Client: The target is destrin, a protein that disassembles actin filaments. The site spans parts of its helices, strands and loops, and the binder is a nanobody, numbered sequentially along its chain.

Destrin: MASGVQVADEVCRIFYDMKVRKCSTPEEIKKRKKAVIFCLSADKKCIIVEEGKEILVGDVGVTITDPFKHFVGMLPEKDCRYALYDASFETKESRKEELMFFLWAPELAPLKSKMIYASSKDAIKKKFQGIKHECQANGPEDLNRACIAEKLGGSLIVAFEGCPV

Starting nanobody: EVQLVESGGGLVQAGGSLRLFCAASGFNISVSYMAWLRQAPGKRREWVATIGIGGRAYYADSVKDRFTISRDNAKNTVSLQMNSLKPEDTAIYFCARELAFRDPDNEGVYDYWGQGTQVTVSS

This is the structural model for those sequences.
């Protein structure tokens, strides 16, 4: 069921910048987003960027020791969110960086919020052309390293964000 | 303040071994790809080895099977064991954090660098 919720232009621009990775200098790359969270606008008509809820590539290893744990910690316990996370992982054959799209729908979120985010998911996904990985999580137990490795490639994944899986 | 400090360089005869160390402070190497590069007199800096976040190592063809890169996340250090050294291995060796990599040439982009440690291999 489509909700009629629109996707803000800024959300689409952030996705494009994260996906294409046009930055080439260290200064530019450090400002690239590693993680970003999206939420409904106050009037519930639009998916927008949640201010103050991001991780920059330059934060990783410097101010943020465990970027995925930090990302999970930015997700509210009692409401839904969408997010993009640029996962760093390794297979036996190669090193990879690939975007993951998240629907965070925790058990304590209001039913109305869960319904709006579930019904709006296809609209935001249509804006995210070329994304390879999608994860719906209903609690922190769905966001452990083993679960994420399964979504990224199953048994082929040997490490995720600095830790073996 | 981010710092990388290399040590362990010196003079060694051909066929000998050296172990280089890189101590990192101001950032956590456990979530970083760490690399060694070297610059011989009159030449451009060249990539030697990278160690990935899961511990997988990658080597330039010229040092494969002779050099071993390793990491100690608890001590926040990276090391490079160099065996069967040749005069052409003479260079200043730099430790660096690999911020990004590019395909297909597998070129790295590095944002933090040490000041380097001299390795001299006599014939």
């Amino acid at each position: 069921m489509a909700s009629g919720v629109q996707v803000a232009d800024e959300v689409c621009r952030i996705f494009y910048d994260m996906k294409v990775r046009k930055c080439s200098t260290p200064e530019e790359i450090k400002k690239r987003k590693k993680a970003v969270i999206f939420c409904l606008s106050a009037d519930k008509k639009c998916i927008i960027v949640e201010e103050g809820k991001e991780i920059l590539v330059g934060d990783v290893g410097v101010t943020i020791t465990d970027p995925f744990k930090h990302f999970v910690g930015m997700l509210p316990e009692k409401d839904c969110r969408y997010a993009l996370y640029d996962a760093s992982f390794e297979t036996k054959e190669s090193r990879k960086e690939e975007l993951m799209f998240f629907l965070w729908a925790p058990e304590l979120a209001p039913l109305k919020s869960k319904m709006i985010y579930a019904s709006s998911k296809d609209a935001i996904k249509k804006k995210f052309q070329g994304i390879k990985h999608e994860c719906q999580a209903n609690g922190p137990e769905d966001l452990n390293r083993a679960c994420i490795a399964e979504k990224l490639g199953g048994s082929l994944i040997v490490a995720f964000e600095g830790c073996p899986v | 303040e981010v710092q990388l400090v290399e040590s362990g360089g010196g003079l060694v005869q051909a066929g000998g071994s050296l172990r280089l160390f890189c101590a990192a402070s101001g950032f956590n190497i456990s979530v970083s790809y760490m690399a060694w590069l070297r610059q011989a007199p009159g030449k451009r800096r060249e990539w030697v080895a990278t160690i990935g976040i899961g511990g997988r190592a990658y080597y330039a063809d010229s040092v494969k099977d002779r050099f071993t890169i390793s990491r100690d996340n608890a001590k926040n250090t990276v090391s490079l064991q160099m065996n069967s050294l040749k005069p052409e291995d003479t260079a200043i060796y730099f430790c660096a954090r690999e911020l990004a990599f590019r395909d297909p040439d597998n070129e790295g982009v590095y944002d933090y660098w040490g000041q380097g440690t001299q390795v001299t291999v006599s014939s």

Consultant: Every structure and binding outcome here comes from a prediction model and is not measured.

Client: The first mutant changes R to D at position 56 in CDR2, where arginine hydrogen-bonds to the backbone of destrin's T91 and K92. How does that alter recognition?

Consultant: Predicted recognition worsens, and no reliable pose emerges. Aspartate cannot donate those hydrogen bonds, and destrin's nearby E90 may repel it.

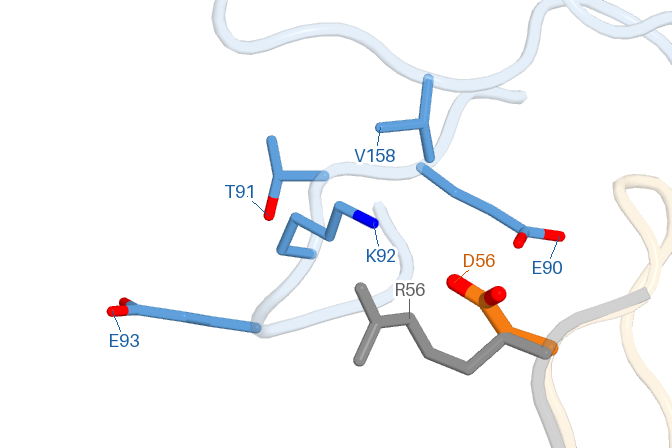
R to D at position 56, with the old side chain gray, the new one orange, and destrin's residues, including E90, T91 and K92, blue. Only one of the repeated predictions is pictured each time, with dashes for its possible hydrogen bonds; a bond that most other predictions lack is treated as absent in the text.

Client: What's the verdict on I to P at position 53? This CDR2 isoleucine rests against destrin's G162.

Consultant: Favorable: stronger predicted binding, making this the best design so far. Proline still meets G162, while the binder's R56 gains a salt bridge to destrin's E90 and the binder's Y58 settles against destrin's R95. Proline may stiffen the loop in a useful shape.

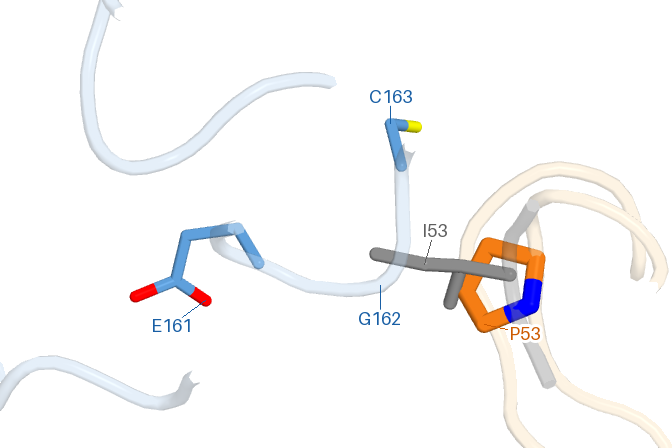
I to P at position 53 near destrin's G162, with the old binder laid onto the new pose.

Client: In CDR3, R102 hydrogen-bonds to destrin's S24 backbone, and Y110 grazes destrin's P26. True or false: R to S at position 102 with Y to V at position 110 would boost affinity.

Consultant: False; predicted affinity drops sharply. With no dependable pose, the contacts cannot say which change is responsible.

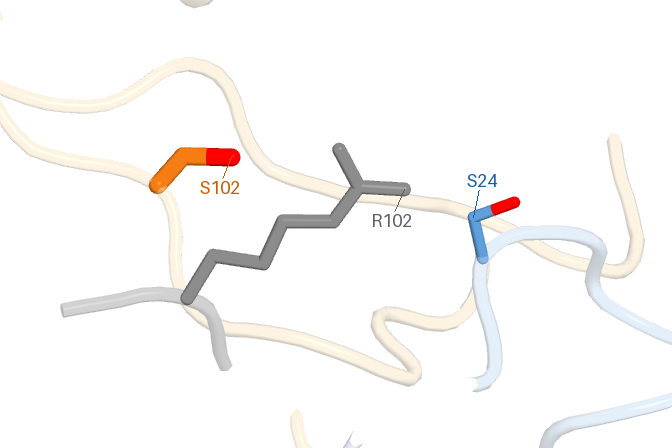
R to S at position 102 near destrin's S24, with the mutant laid onto the earlier pose.

Client: How does recognition respond to pairing R to S at position 102 with F to D at position 101? Alongside the arginine's bond to destrin's S24, the phenylalanine lies against destrin's R95.

Consultant: It worsens in the model. D101 forms a salt bridge with R95, but S102 has no stable contact. The binder's N28 gains packing against destrin's G61, while R56 loses destrin's E90 and L99 loses destrin's V57. The new charge pair apparently cannot offset the losses.

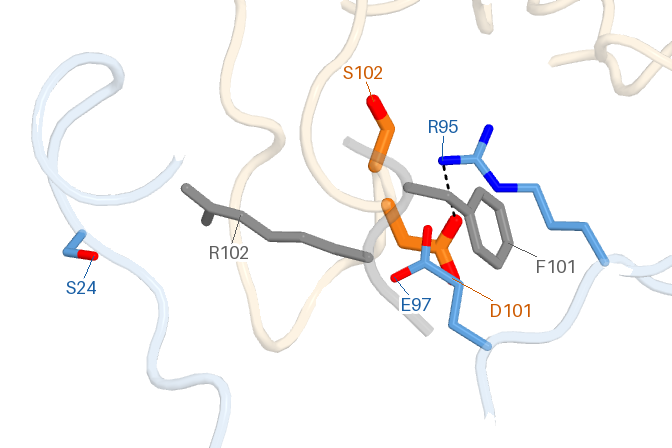
F to D at position 101 and R to S at position 102, with destrin's S24, R95 and E97.

Client: What's the verdict on E to D at position 98 with A to L at position 100? In CDR3, E98 forms a salt bridge with destrin's R95, and A100 brushes destrin's I29 and R32.

Consultant: Unfavorable: much weaker predicted binding, with no convincing pose. Aspartate may be too short for the bridge, or leucine too bulky for its space.

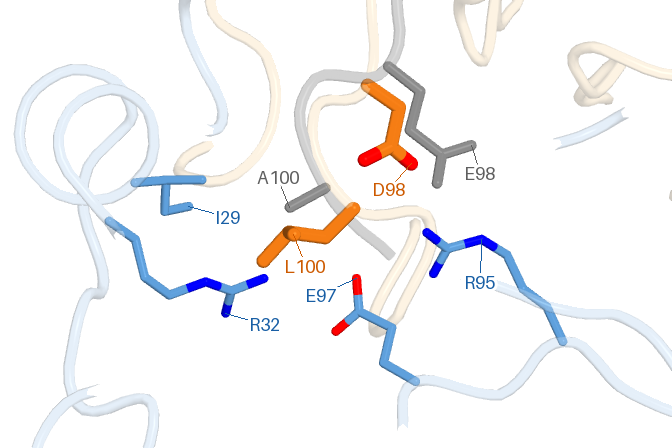
E to D at position 98 and A to L at position 100, with destrin's I29, R32 and R95.

Client: The binder's R56 now bridges to destrin's E90, and both touches destrin's K92 and bonds to its backbone. True or false: R to K at position 56 would raise affinity.

Consultant: False; computed affinity goes down. Lysine keeps only the backbone bond. Positive charge alone seems insufficient, probably because arginine's broad tip can engage several partners at once.

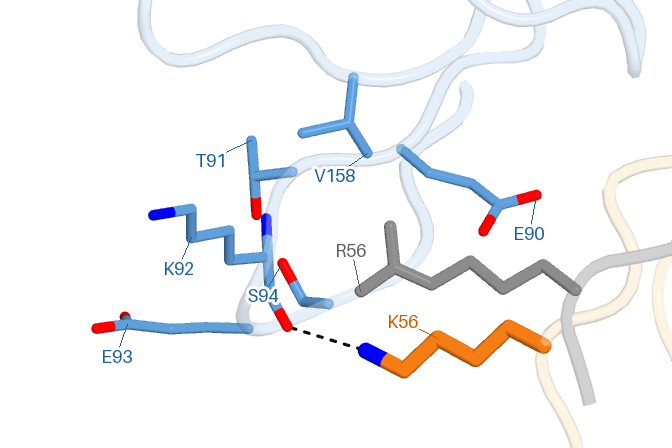
R to K at position 56, with destrin's E90, K92 and V158.

Client: How does G to D at position 54 alter recognition? This CDR2 glycine shares a backbone-to-backbone hydrogen bond with destrin's G162.

Consultant: Modelled recognition worsens. Aspartate keeps that bond and touches destrin's P164, but sits near the target's negative E90. The binder's N28 loses its bond to destrin's G61, and R56 lets go of destrin's K92. Charge repulsion is a plausible cause.

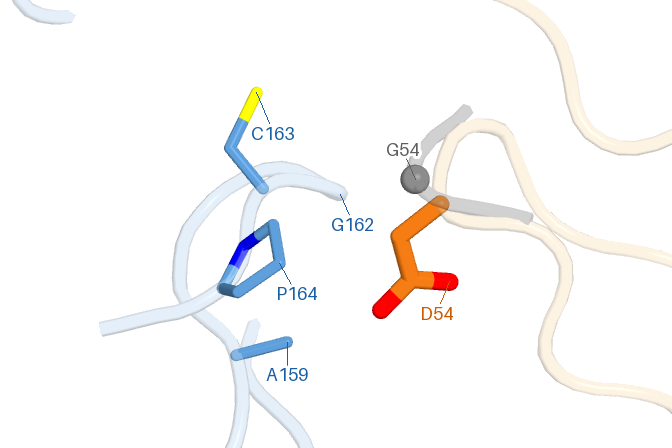
G to D at position 54, with destrin's G162 and P164.

Client: What's the verdict on Y to E at position 58 with R to T at position 97? CDR2's Y58 hydrogen-bonds to destrin's E90 and leans on its R95; CDR3's R97 bonds to destrin's V60 backbone.

Consultant: Unfavorable: binding is expected to be far weaker, and no pose is trustworthy. Glutamate may repel E90, and threonine may fall short of V60.

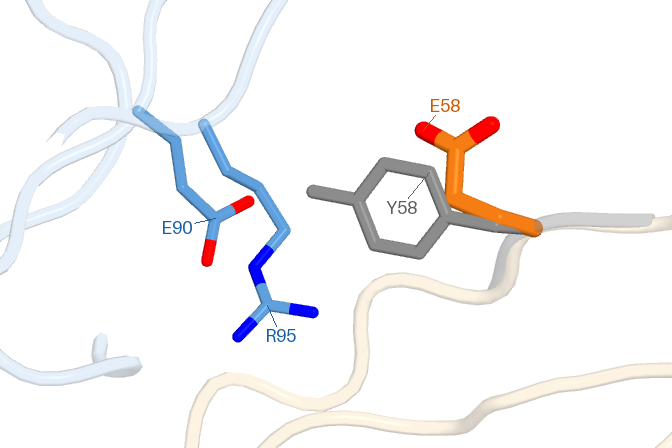
Y to E at position 58 near destrin's E90 and R95, with the mutant laid onto the earlier pose.

Client: True or false: R to A at position 102 alone, replacing the arginine bonded to destrin's S24, would boost affinity.

Consultant: False; predicted affinity falls. Like serine, alanine finds no lasting contact, suggesting that reaching this backbone takes a long hydrogen-bond donor.

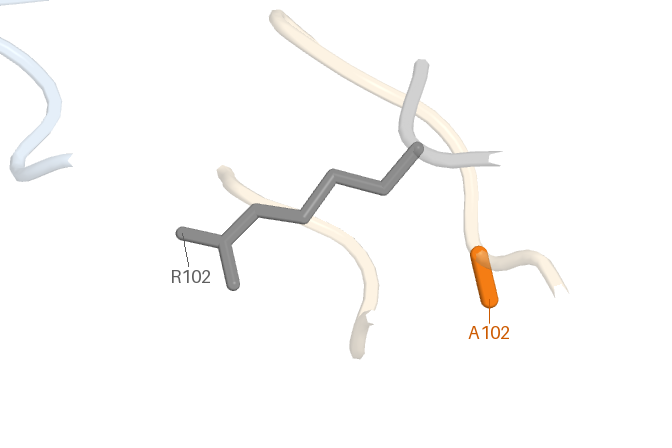
R to A at position 102, with the old binder laid onto the new pose.

Client: The binder's L99 nestles among destrin's P26, I29, K30 and V57, while Y110 skims that P26. How do L to W at position 99 and Y to V at position 110 alter recognition?

Consultant: Predicted recognition worsens greatly, leaving no credible pose. Tryptophan may overfill the leucine's niche. However, both mutants carrying V110 fare very badly, so that change could also contribute.

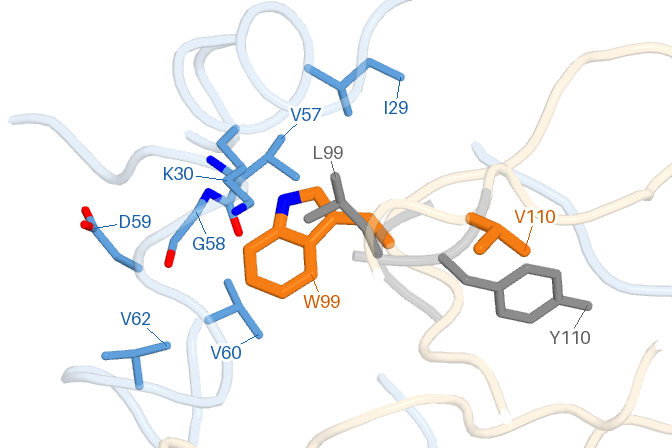
L to W at position 99 and Y to V at position 110, with destrin's I29, K30 and V57.

Client: In CDR1, N28 bonds backbone to backbone with destrin's G61, while the binder's I29 has no regular target contact. What's the verdict on N to T at position 28 with I to F at position 29?

Consultant: Favorable: much stronger predicted binding, so both join P53 in the best design so far. T28 keeps the bond, adds another to G61's backbone and fits against that residue. F29 makes no persistent target contact, and the binder's R56 shifts its packing from destrin's K92 to V158. Threonine's hydroxyl may secure the loop while phenylalanine supports it internally, but their contributions cannot be separated.

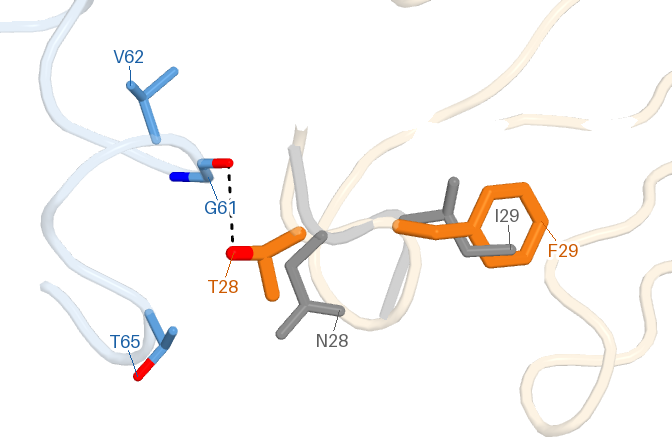
N to T at position 28 and I to F at position 29, with destrin's G61, V62 and T65.

Client: CDR2's T50 lightly touches destrin's R95, and the binder's R97 bonds to destrin's V60 backbone. True or false: T to R at position 50 with R to G at position 97 would raise affinity.

Consultant: False; modelled affinity plunges, and the pose is uncertain. The new arginine may repel R95, while glycine removes the side chain that reaches V60.

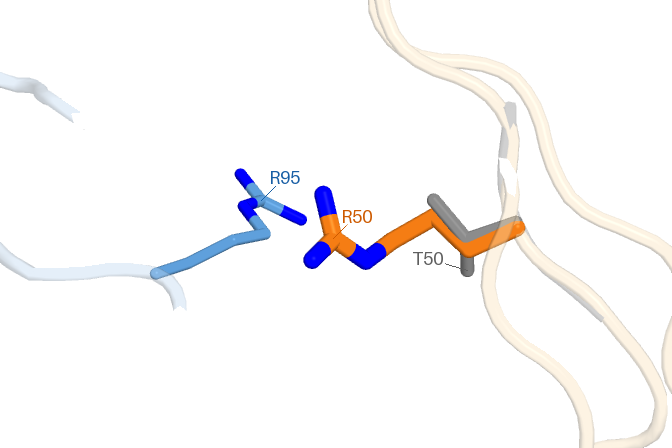
T to R at position 50 near destrin's R95, with the mutant laid onto the earlier pose.

Client: How do E to W at position 98 and L to F at position 99 affect recognition? The glutamate pairs with destrin's R95, and the leucine contacts its P26, I29, K30 and V57.

Consultant: Recognition is predicted to be far worse, without a reliable pose. Tryptophan cannot form the salt bridge, and two adjacent aromatic side chains may crowd the interface.

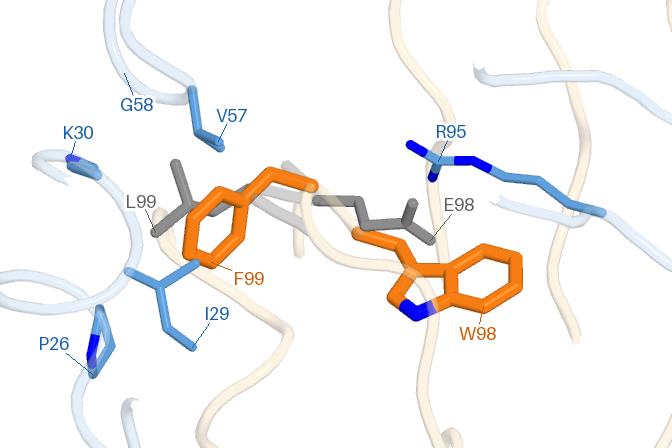
E to W at position 98 and L to F at position 99, with destrin's P26, I29, V57 and R95.

Client: What's the verdict on Y to E at position 58 by itself? The tyrosine hydrogen-bonds to destrin's E90 and lies against both E90 and R95.

Consultant: Unfavorable: weaker computed binding. Glutamate holds no stable contact, even with R95, although the binder's R56 gains a bond to destrin's T91 backbone. A neutral ring with a hydroxyl probably suits these opposite charges better.

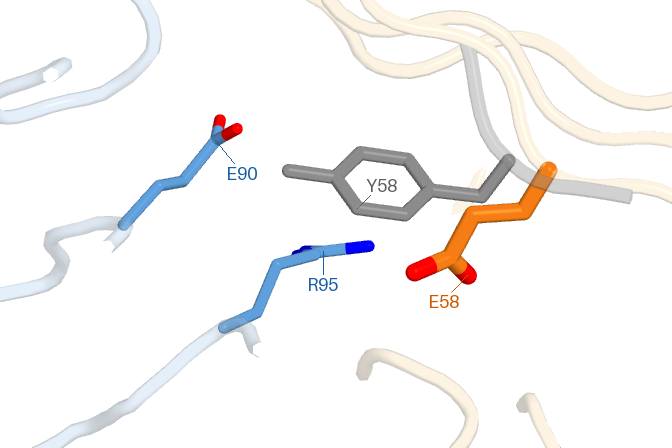
Y to E at position 58, with destrin's E90 and R95.

Client: True or false: P to I at position 53, replacing the proline that touches destrin's G162, would boost affinity.

Consultant: False; expected affinity declines. Isoleucine also touches G162, so the contacts don't explain the difference, though it fits the idea that proline shapes the loop.

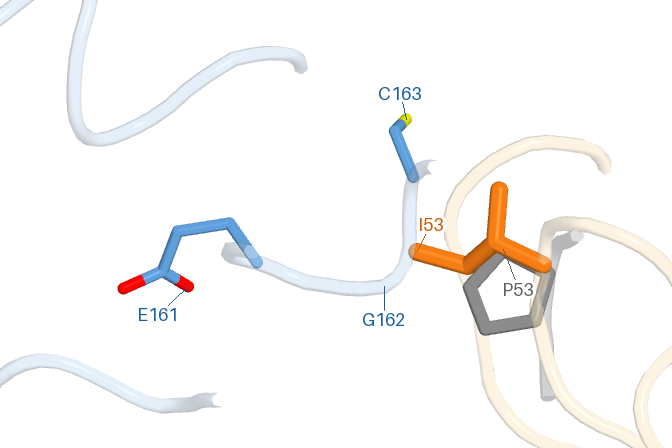
P to I at position 53, with destrin's E161, G162 and C163.

Client: Which design ranks highest overall?

Consultant: The one carrying T28, F29 and P53, which has a confidently modelled interface and is predicted to bind far better than the start.

Its sequence: EVQLVESGGGLVQAGGSLRLFCAASGFTFSVSYMAWLRQAPGKRREWVATIGPGGRAYYADSVKDRFTISRDNAKNTVSLQMNSLKPEDTAIYFCARELAFRDPDNEGVYDYWGQGTQVTVSS

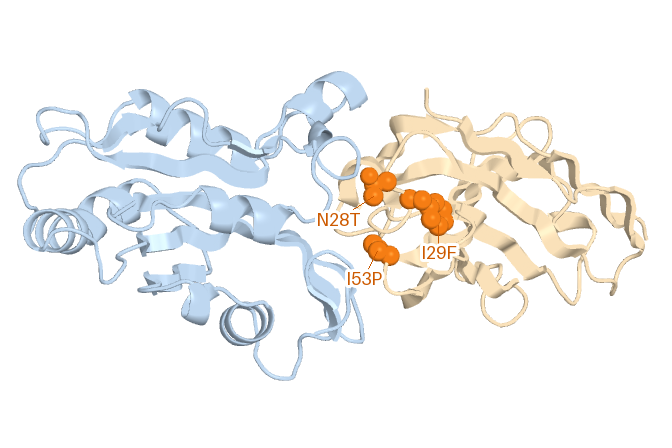
The final complex, with destrin pale blue, the nanobody pale orange and side chains differing from the start as orange spheres.

Client: What does destrin want from a binder?

Consultant: The predictions favor hydrogen bonds to its loop backbones: from the binder's T28, G54, R56 and R97 to destrin's G61, G162, K92 and V60, respectively. They favor threonine at 28 together with phenylalanine at 29, and rigid proline at 53 beside glycine at 54.

Around destrin's E90 and R95, the preferred binder offers complementary charges, R56 and E98, and aromatic rings, Y33, Y58 and F101. Against destrin's P26, I29 and K30, it places the aliphatic L99 and V109 and the acidic D111. Arginine also outranks alanine at binder position 102, though it is not among the final design's main contacts.

The predictions discourage acids at binder positions 54, 56 and 58, and even lysine at 56. Shortening R97, replacing E98 or Y110, enlarging L99 or A100, and putting arginine at 50 or aspartate at 101 also look risky, although that evidence comes only from paired changes.